# Substitutions in a minibinder against a bacterial DUF3024 protein

The binder covers a patch of a bacterial DUF3024 domain-containing protein formed largely by loops, including the target's C-terminal tail, with strands and a helix alongside. This surface offers exposed backbone groups, aromatic rings and acidic side chains.

Target sequence: MAFSEIELKRIEKEVGDFCEKRSPVEIRDKLSFQYRIKAHDVIIYTRRPRWDNPKEWMESDMAKIKYVRTSNMWQLFWQRANGKWFSYEPFPHSKNLKSIIEEIEADQYGCFFG

Starting binder, 79 residues: GKEVEITDERVIESLLRYAQEYGNSRFRGISPSDAELVVTVSDSPKNDKFVRVTFFDKDGFYLGAIPMRKSELEEILNQ

Predicted structure:
């Protein structure tokens, strides 16, 4: 079940603005934040030139935001050392996507930018 | 929030092992036997069940942080 156009516009506003804010033009060739959507997952990731081959890009996932339609709830995940997604226990979900973005921005425990 | 430095070397080692198992991959590059670590614990104003555990090197440079439940911290402190 795909996101509606209204839902996509909300994602672009909250998540897209977050990514744009953290990707100023002067550093964008060295680091940018982007997002992708797969089903109901919104994944925020970074892009950097590869250290061993600067002509290629390396993408690293940073946060996952899952929409659960039956509960109208956004869930927040972070990536631990084993590469798997774990619930962000200090603030695991919200009905308000903006609140999820605010938690990622605050990064109070060093889980996302860390 | 209140920030407290951990000075007990056994506790520091236990906290680093916790961070290496449950934190992000940056902690796996830290050698506890060769590093003089500074570890602090601070309260979160947004969530009273968790603390932030923060690691620095001997020169004061930030190495990383991790959320930890207060109950889990107490278990390590009381080992």
């Amino acid at each position: 079940m795909a996101f509606s156009e209204i839902e996509l516009k909300r994602i672009e506003k909250e998540v897209g603005d977050f990514c744009e804010k953290r990707s100023p033009v002067e550093i964008r060739d060295k680091l940018s934040f982007q997002y992708r959507i797969k089903a109901h997952d919104v994944i925020i990731y970074t892009r950097r030139p590869r250290w061993d081959n600067p002509k290629e890009w390396m993408e690293s996932d940073m946060a996952k935001i899952k929409y659960v339609r039956t509960s109208n709830m956004w869930q927040l995940f972070w990536q631990r050392a084993n590469g798997k997604w774990f619930s962000y226990e200090p603030f695991p979900h919200s009905k308000n996507l903006k609140s999820i973005i605010e938690e990622i921005e605050a990064d109070q425990y060093g889980c996302f930018f860390g | 929030g209140k920030e407290v430095e951990i000075t007990d070397e056994r506790v520091i080692e236990s906290l680093l092992r916790y961070a290496q198992e449950y934190g992000n991959s940056r902690f796996r590059g830290i050698s506890p036997s060769d590093a003089e670590l500074v570890v602090t614990v601070s309260d979160s104003p947004k969530n009273d069940k968790f603390v932030r555990v923060t690691f620095f090197d001997k020169d004061g440079f930030y190495l990383g942080a991790i959320p930890m439940r207060k109950s889990e911290l107490e278990e390590i402190l009381n080992q």

At the start, the binder's stretch from Y22 to R28 meets target R80, A81 and G114. Binder F50, R52, I66 and P67 gather around target Y109, while binder K46 and R69 form salt bridges with target E103 and E89, respectively.

All structures and effects described here come from computational prediction, not measurement. Each step applies its substitutions to the baseline, the best binder so far, and is compared with it.

Step 1. Y22L with I66M leaves computed binding about the same. In the binder's first helix, leucine gives up the tyrosine's packing against target R80 but keeps the backbone hydrogen bond to it. In the fourth strand, methionine retains the backbone pairing with target Y109. Main-chain bonds can survive a change of side chain, which may explain the tolerance. Neither substitution is kept.

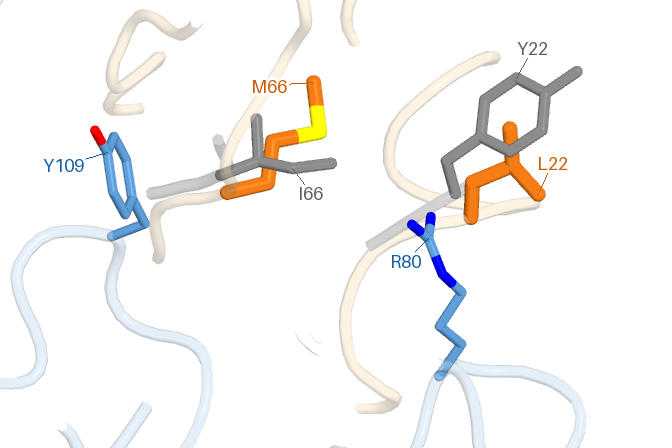
Y22L and I66M beside target R80 and Y109, with old side chains in gray, new ones in orange and target residues in blue. Here and below, any dashes link polar atoms that lie close in one sampled model; the text counts only contacts that most of the models share.

Step 2. With F56Y and I66A, computed binding holds steady. Position 56, in the binder's third strand, makes no lasting contact with the target as either residue. Alanine at 66 still pairs with the backbone of target Y109, suggesting that this bond needs no bulky side chain. The starting design remains the baseline.

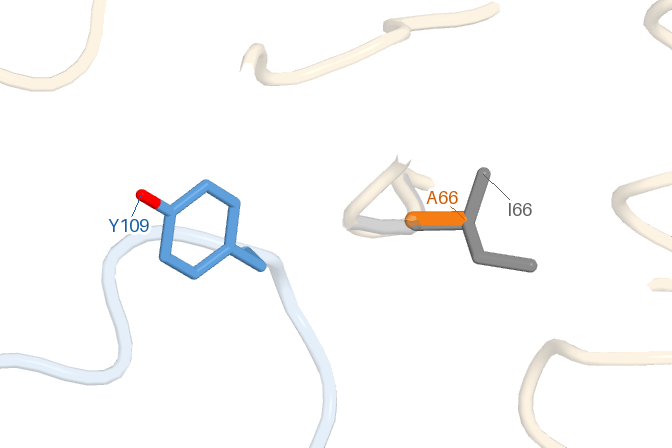
I66A next to target Y109.

Step 3. S25K makes no appreciable difference to computed binding. Serine and lysine both rest against target A81 from the binder's second helix, and the added positive charge finds no steady acidic partner. The baseline is unchanged.

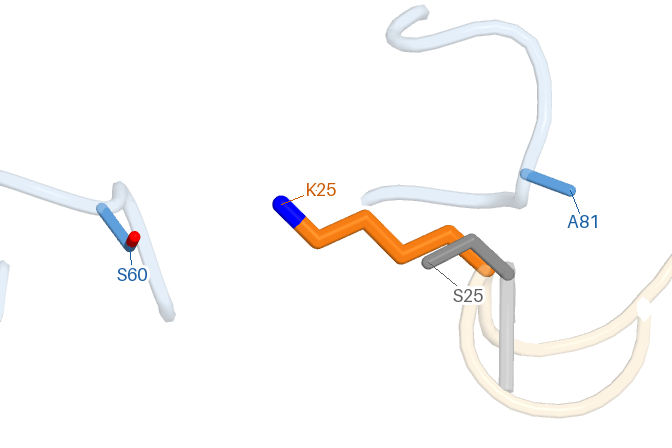
S25K with target S60 and A81.

Step 4. N24M sends computed binding sharply down. The asparagine sits in a binder loop, lightly brushing target W78 through A81, G110 and G114. With methionine, the binder can no longer be placed reliably on the target. A longer, nonpolar side chain probably fits poorly among so many backbone groups, and N24 stays.

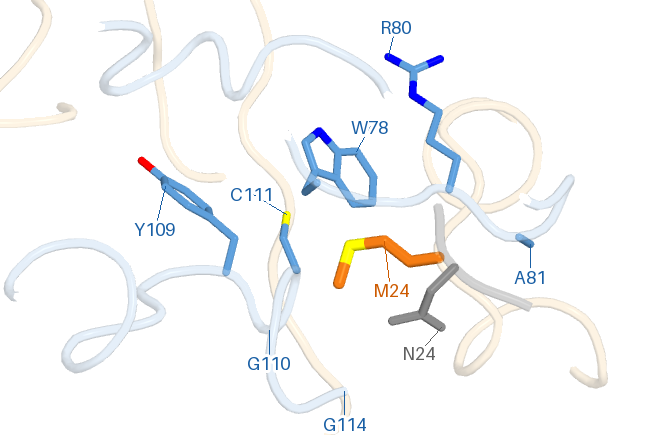
N24M among target W78, R80, A81, Y109, G110, C111 and G114.

Step 5. After Y62F, computed binding falls a long way. The tyrosine, in a binder loop, only grazes target G110 and G114. Phenylalanine packs against target G114, and binder N24 gains a hydrogen bond to the backbone of target G110, so the contacts do not explain the loss. The hydroxyl is the only chemical difference and presumably matters. Y62 is retained.

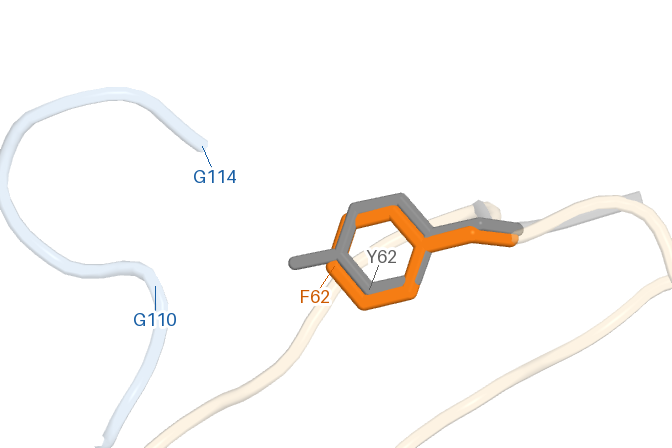
Y62F near target G110 and G114.

Step 6. R52N lowers computed binding greatly. From the binder's third strand, arginine donates a hydrogen bond to the backbone of target Q108 and lies against target Y109. The asparagine variant has no dependable predicted placement. Its short, neutral side chain probably lacks the reach to do both jobs, and it is discarded.

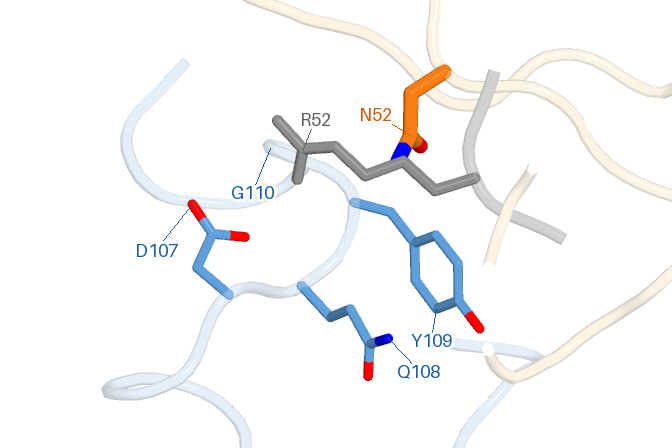
R52N facing target D107, Q108, Y109 and G110.

Step 7. S25K and K46R together raise computed binding. Arginine at binder loop position 46 preserves the salt bridge to target E103 and adds packing against target A106, as its broad guanidinium group and long stem allow. Lysine at 25 touches target A81 as serine does. Since S25K alone is neutral in step 3, the gain likely comes from K46R or from the combination. Both enter the baseline.

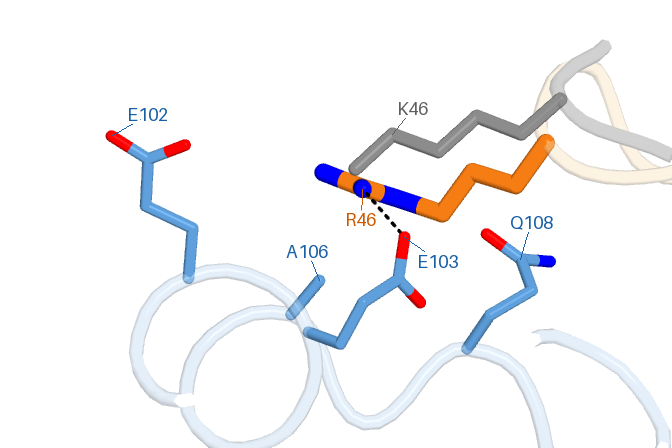
K46R with target E102, E103, A106 and Q108.

Step 8. With R28L and P67S, computed binding drops steeply. In the baseline, binder R28 leans on target A81 from the second helix, and binder P67 nestles against target P90, Y109 and C111 from the fourth strand. The variant's position on the target is uncertain. Putting a polar serine in that largely nonpolar recess is a plausible cause, but the substitutions are not separated here. Neither is carried forward.

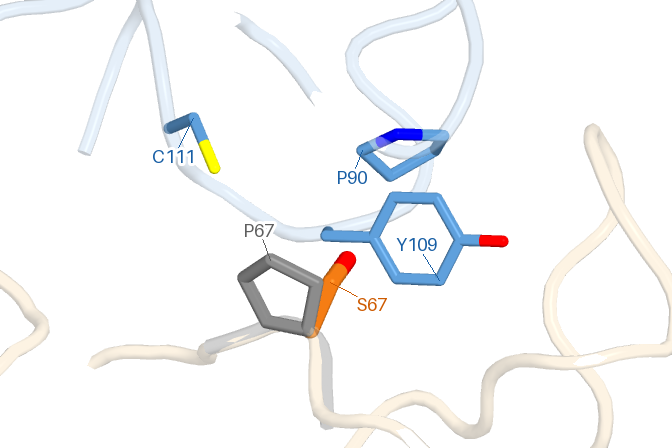
P67S, overlaid on the baseline pose, with target P90, Y109 and C111.

Step 9. R52F plus I66L takes computed binding down. Phenylalanine still packs against target Y109 but cannot hydrogen-bond to the backbone of target Q108, and leucine at 66 loses the backbone pairing with target Y109. Contacts also shift elsewhere: binder E21 engages target N82, while binder Y22 loses its bond to target R80. The missing arginine bond may contribute, though neither substitution can be blamed alone. The baseline stands.

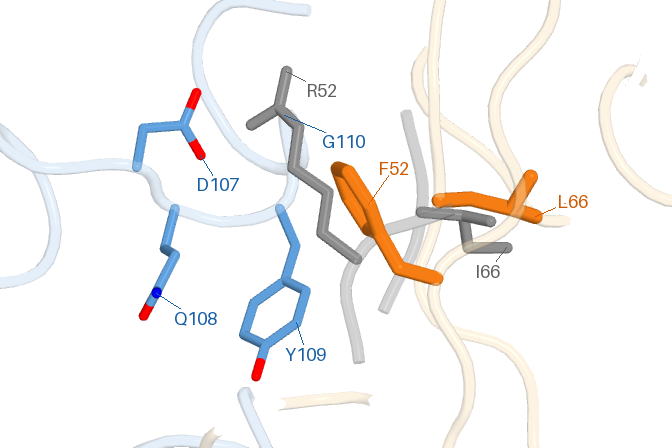
R52F and I66L beside target D107, Q108, Y109 and G110.

Step 10. Q20H moves computed binding up. Glutamine in the binder's first helix only skims target A81, and histidine has no persistent target contact. Binder K25 also stops packing against target A81. These contacts offer no explanation for the gain. H20 joins the baseline.

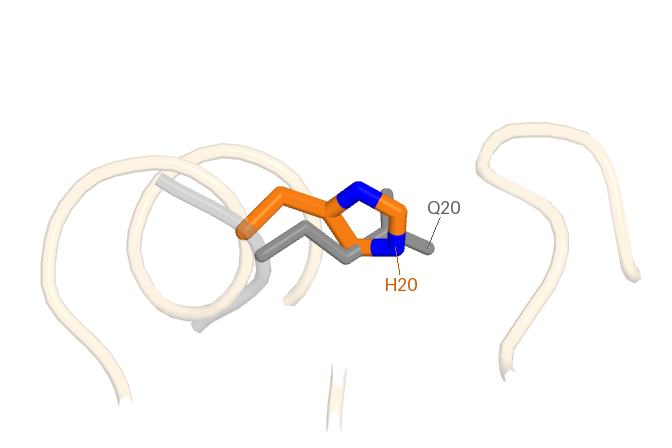
Q20H, with no target residue close enough to be drawn.

Step 11. With I66M, computed binding goes up. Position 66 trades its backbone pairing with target Y109 for a faint touch, and binder P67 loses contact with target P90. Farther away, binder E21 gains hydrogen bonds to target N82, and binder Y22 packs against target F86. The flexible methionine may let the binder settle differently. It brings no gain in step 1, alongside Y22L in the starting design, so its benefit seems to depend on context. M66 is adopted.

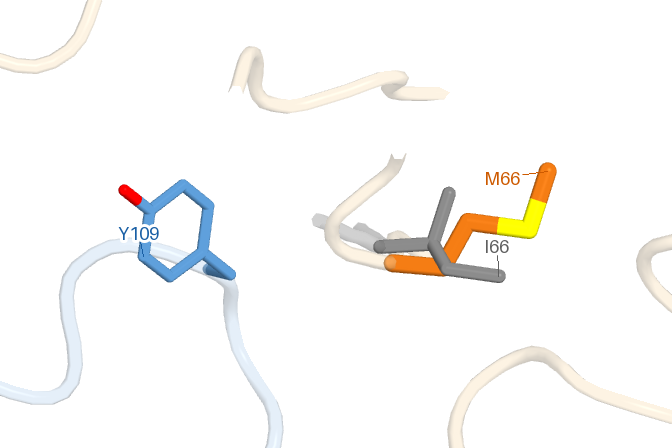
I66M next to target Y109.

Step 12. P67Q brings computed binding far down. The binder's proline ring fits against target W78, Y109 and C111, whereas the glutamine variant yields no trustworthy arrangement of the complex. Together with step 8, this suggests that the recess suits a compact, nonpolar ring better than a polar side chain, short or long. P67 remains.

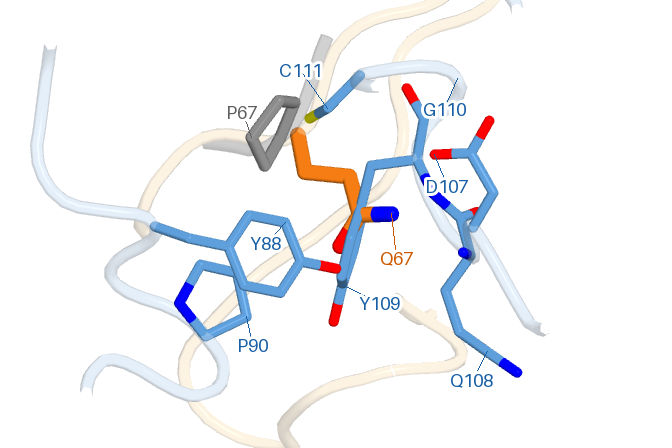
P67Q, overlaid on the baseline pose, with target Y88, P90 and D107 through C111.

Step 13. E21D combined with R26E causes a large fall in computed binding. Aspartate at 21, in the binder's first helix, loses the hydrogen bonds to target N82 and merely brushes target R80. Binder Y22 loses its backbone bond to that arginine too. Glutamate at 26, in the second helix, still contacts target G114, but a negative charge may be unwelcome at the target's C-terminus. Either substitution could be responsible, and both are dropped.

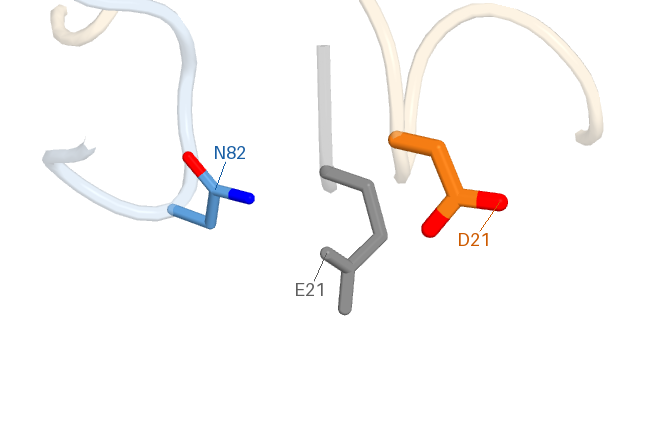
E21D near target N82.

Step 14. Under N47Y, computed binding stays roughly level. Asparagine in this binder loop hydrogen-bonds to the backbone of target P90. Tyrosine instead packs against target P90, E103 and Y109 and hydrogen-bonds to that glutamate. Meanwhile, binder S44 loses its hold on target Y109, and binder R46 leaves target A106. The larger ring appears to gain contacts at its neighbours' expense, and it is not kept.

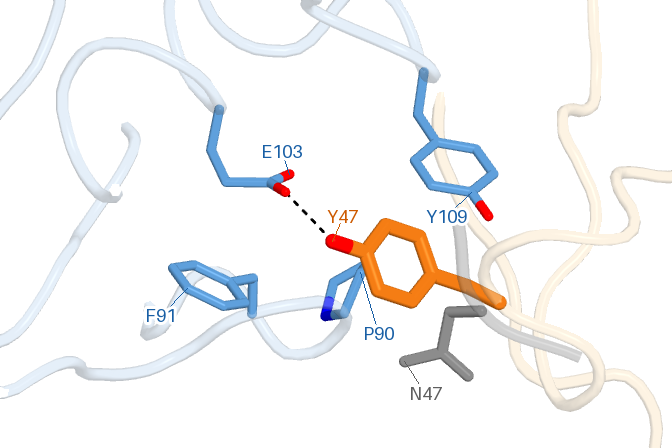
N47Y among target P90, F91, E103 and Y109.

Step 15. E21P and F50I leave computed binding essentially unchanged. Proline at 21 makes backbone hydrogen bonds with target A81 and N82, which its carbonyl can accept even though it has no amide hydrogen to donate. In the binder's third strand, isoleucine covers target E89, P90 and Y109 as phenylalanine does, suggesting that nonpolar bulk suffices there. The baseline stays as it is.

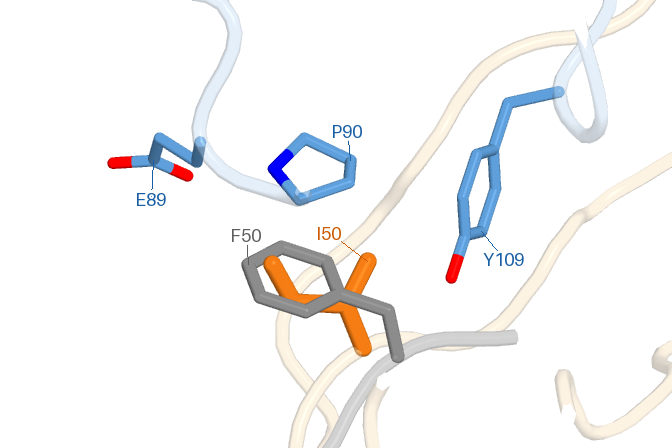
F50I against target E89, P90 and Y109.

Step 16. With R28E and R52Q, computed binding goes down heavily. In the baseline, these binder arginines hydrogen-bond to the backbone of target A81 and Q108, respectively, and pack against target A81 and Y109. The variant cannot be positioned with confidence. Glutamate's side chain cannot donate to a carbonyl, and glutamine has less reach than arginine. The result fits the other losses at position 52, but leaves the role of 28 unresolved. Both arginines stay.

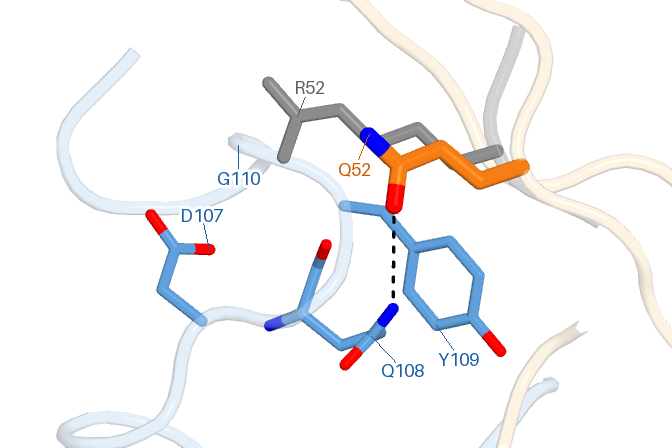
R52Q facing target D107, Q108, Y109 and G110.

Step 17. Y22N has little effect on computed binding. Asparagine hydrogen-bonds to target R80 and packs against it, but lacks the tyrosine's contact with target F86. Binder E21 also loses its bonds to target N82. Those contacts, which appear in step 11, therefore seem replaceable. The substitution is not adopted.

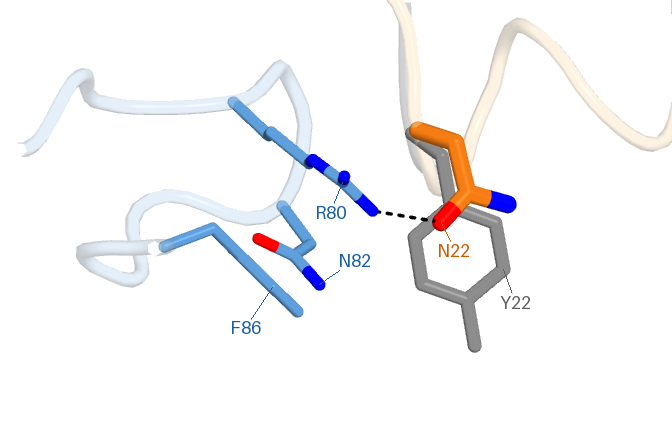
Y22N with target R80, N82 and F86.

The best design overall is the baseline from step 11, carrying Q20H, S25K, K46R and I66M. Its computed binding is far above that of the start, and its interface is predicted with confidence.

Final binder: GKEVEITDERVIESLLRYAHEYGNKRFRGISPSDAELVVTVSDSPRNDKFVRVTFFDKDGFYLGAMPMRKSELEEILNQ

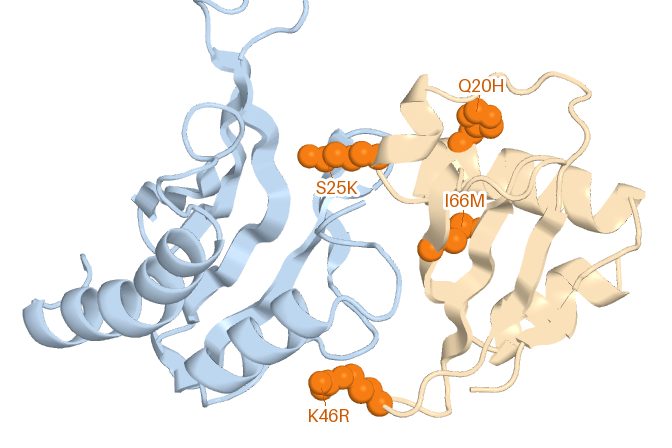
The whole final complex, with the target in pale blue, the binder in pale orange and side chains that differ from the start as orange spheres.

The predictions favor a binder that surrounds target Y109 and hydrogen-bonds to the exposed backbone nearby. The clearest requirements are binder R52, a long donor that reaches target Q108, and binder P67, a compact ring against target W78, Y109 and C111. The small amide of binder N24 and the hydroxyl-bearing ring of binder Y62 also matter. In the final model, these residues bond to the backbone of target G110 and G114, respectively.

Around this core, the predictions favor arginine at binder position 46, facing target E103, together with K25, which in the final model hydrogen-bonds to target S60, D61 and Q79. Binder H20 and M66 improve computed binding despite little direct contact, perhaps indirectly. Binder R26 and R28 are prudent to keep, although each is replaced only alongside another substitution. There is more latitude at binder positions 22, 47 and 50, where the tested alternatives maintain contact with the target. The changes to avoid are shorter or uncharged side chains at binder position 52, polar replacements at 67, a long nonpolar residue at 24 and loss of the hydroxyl at 62.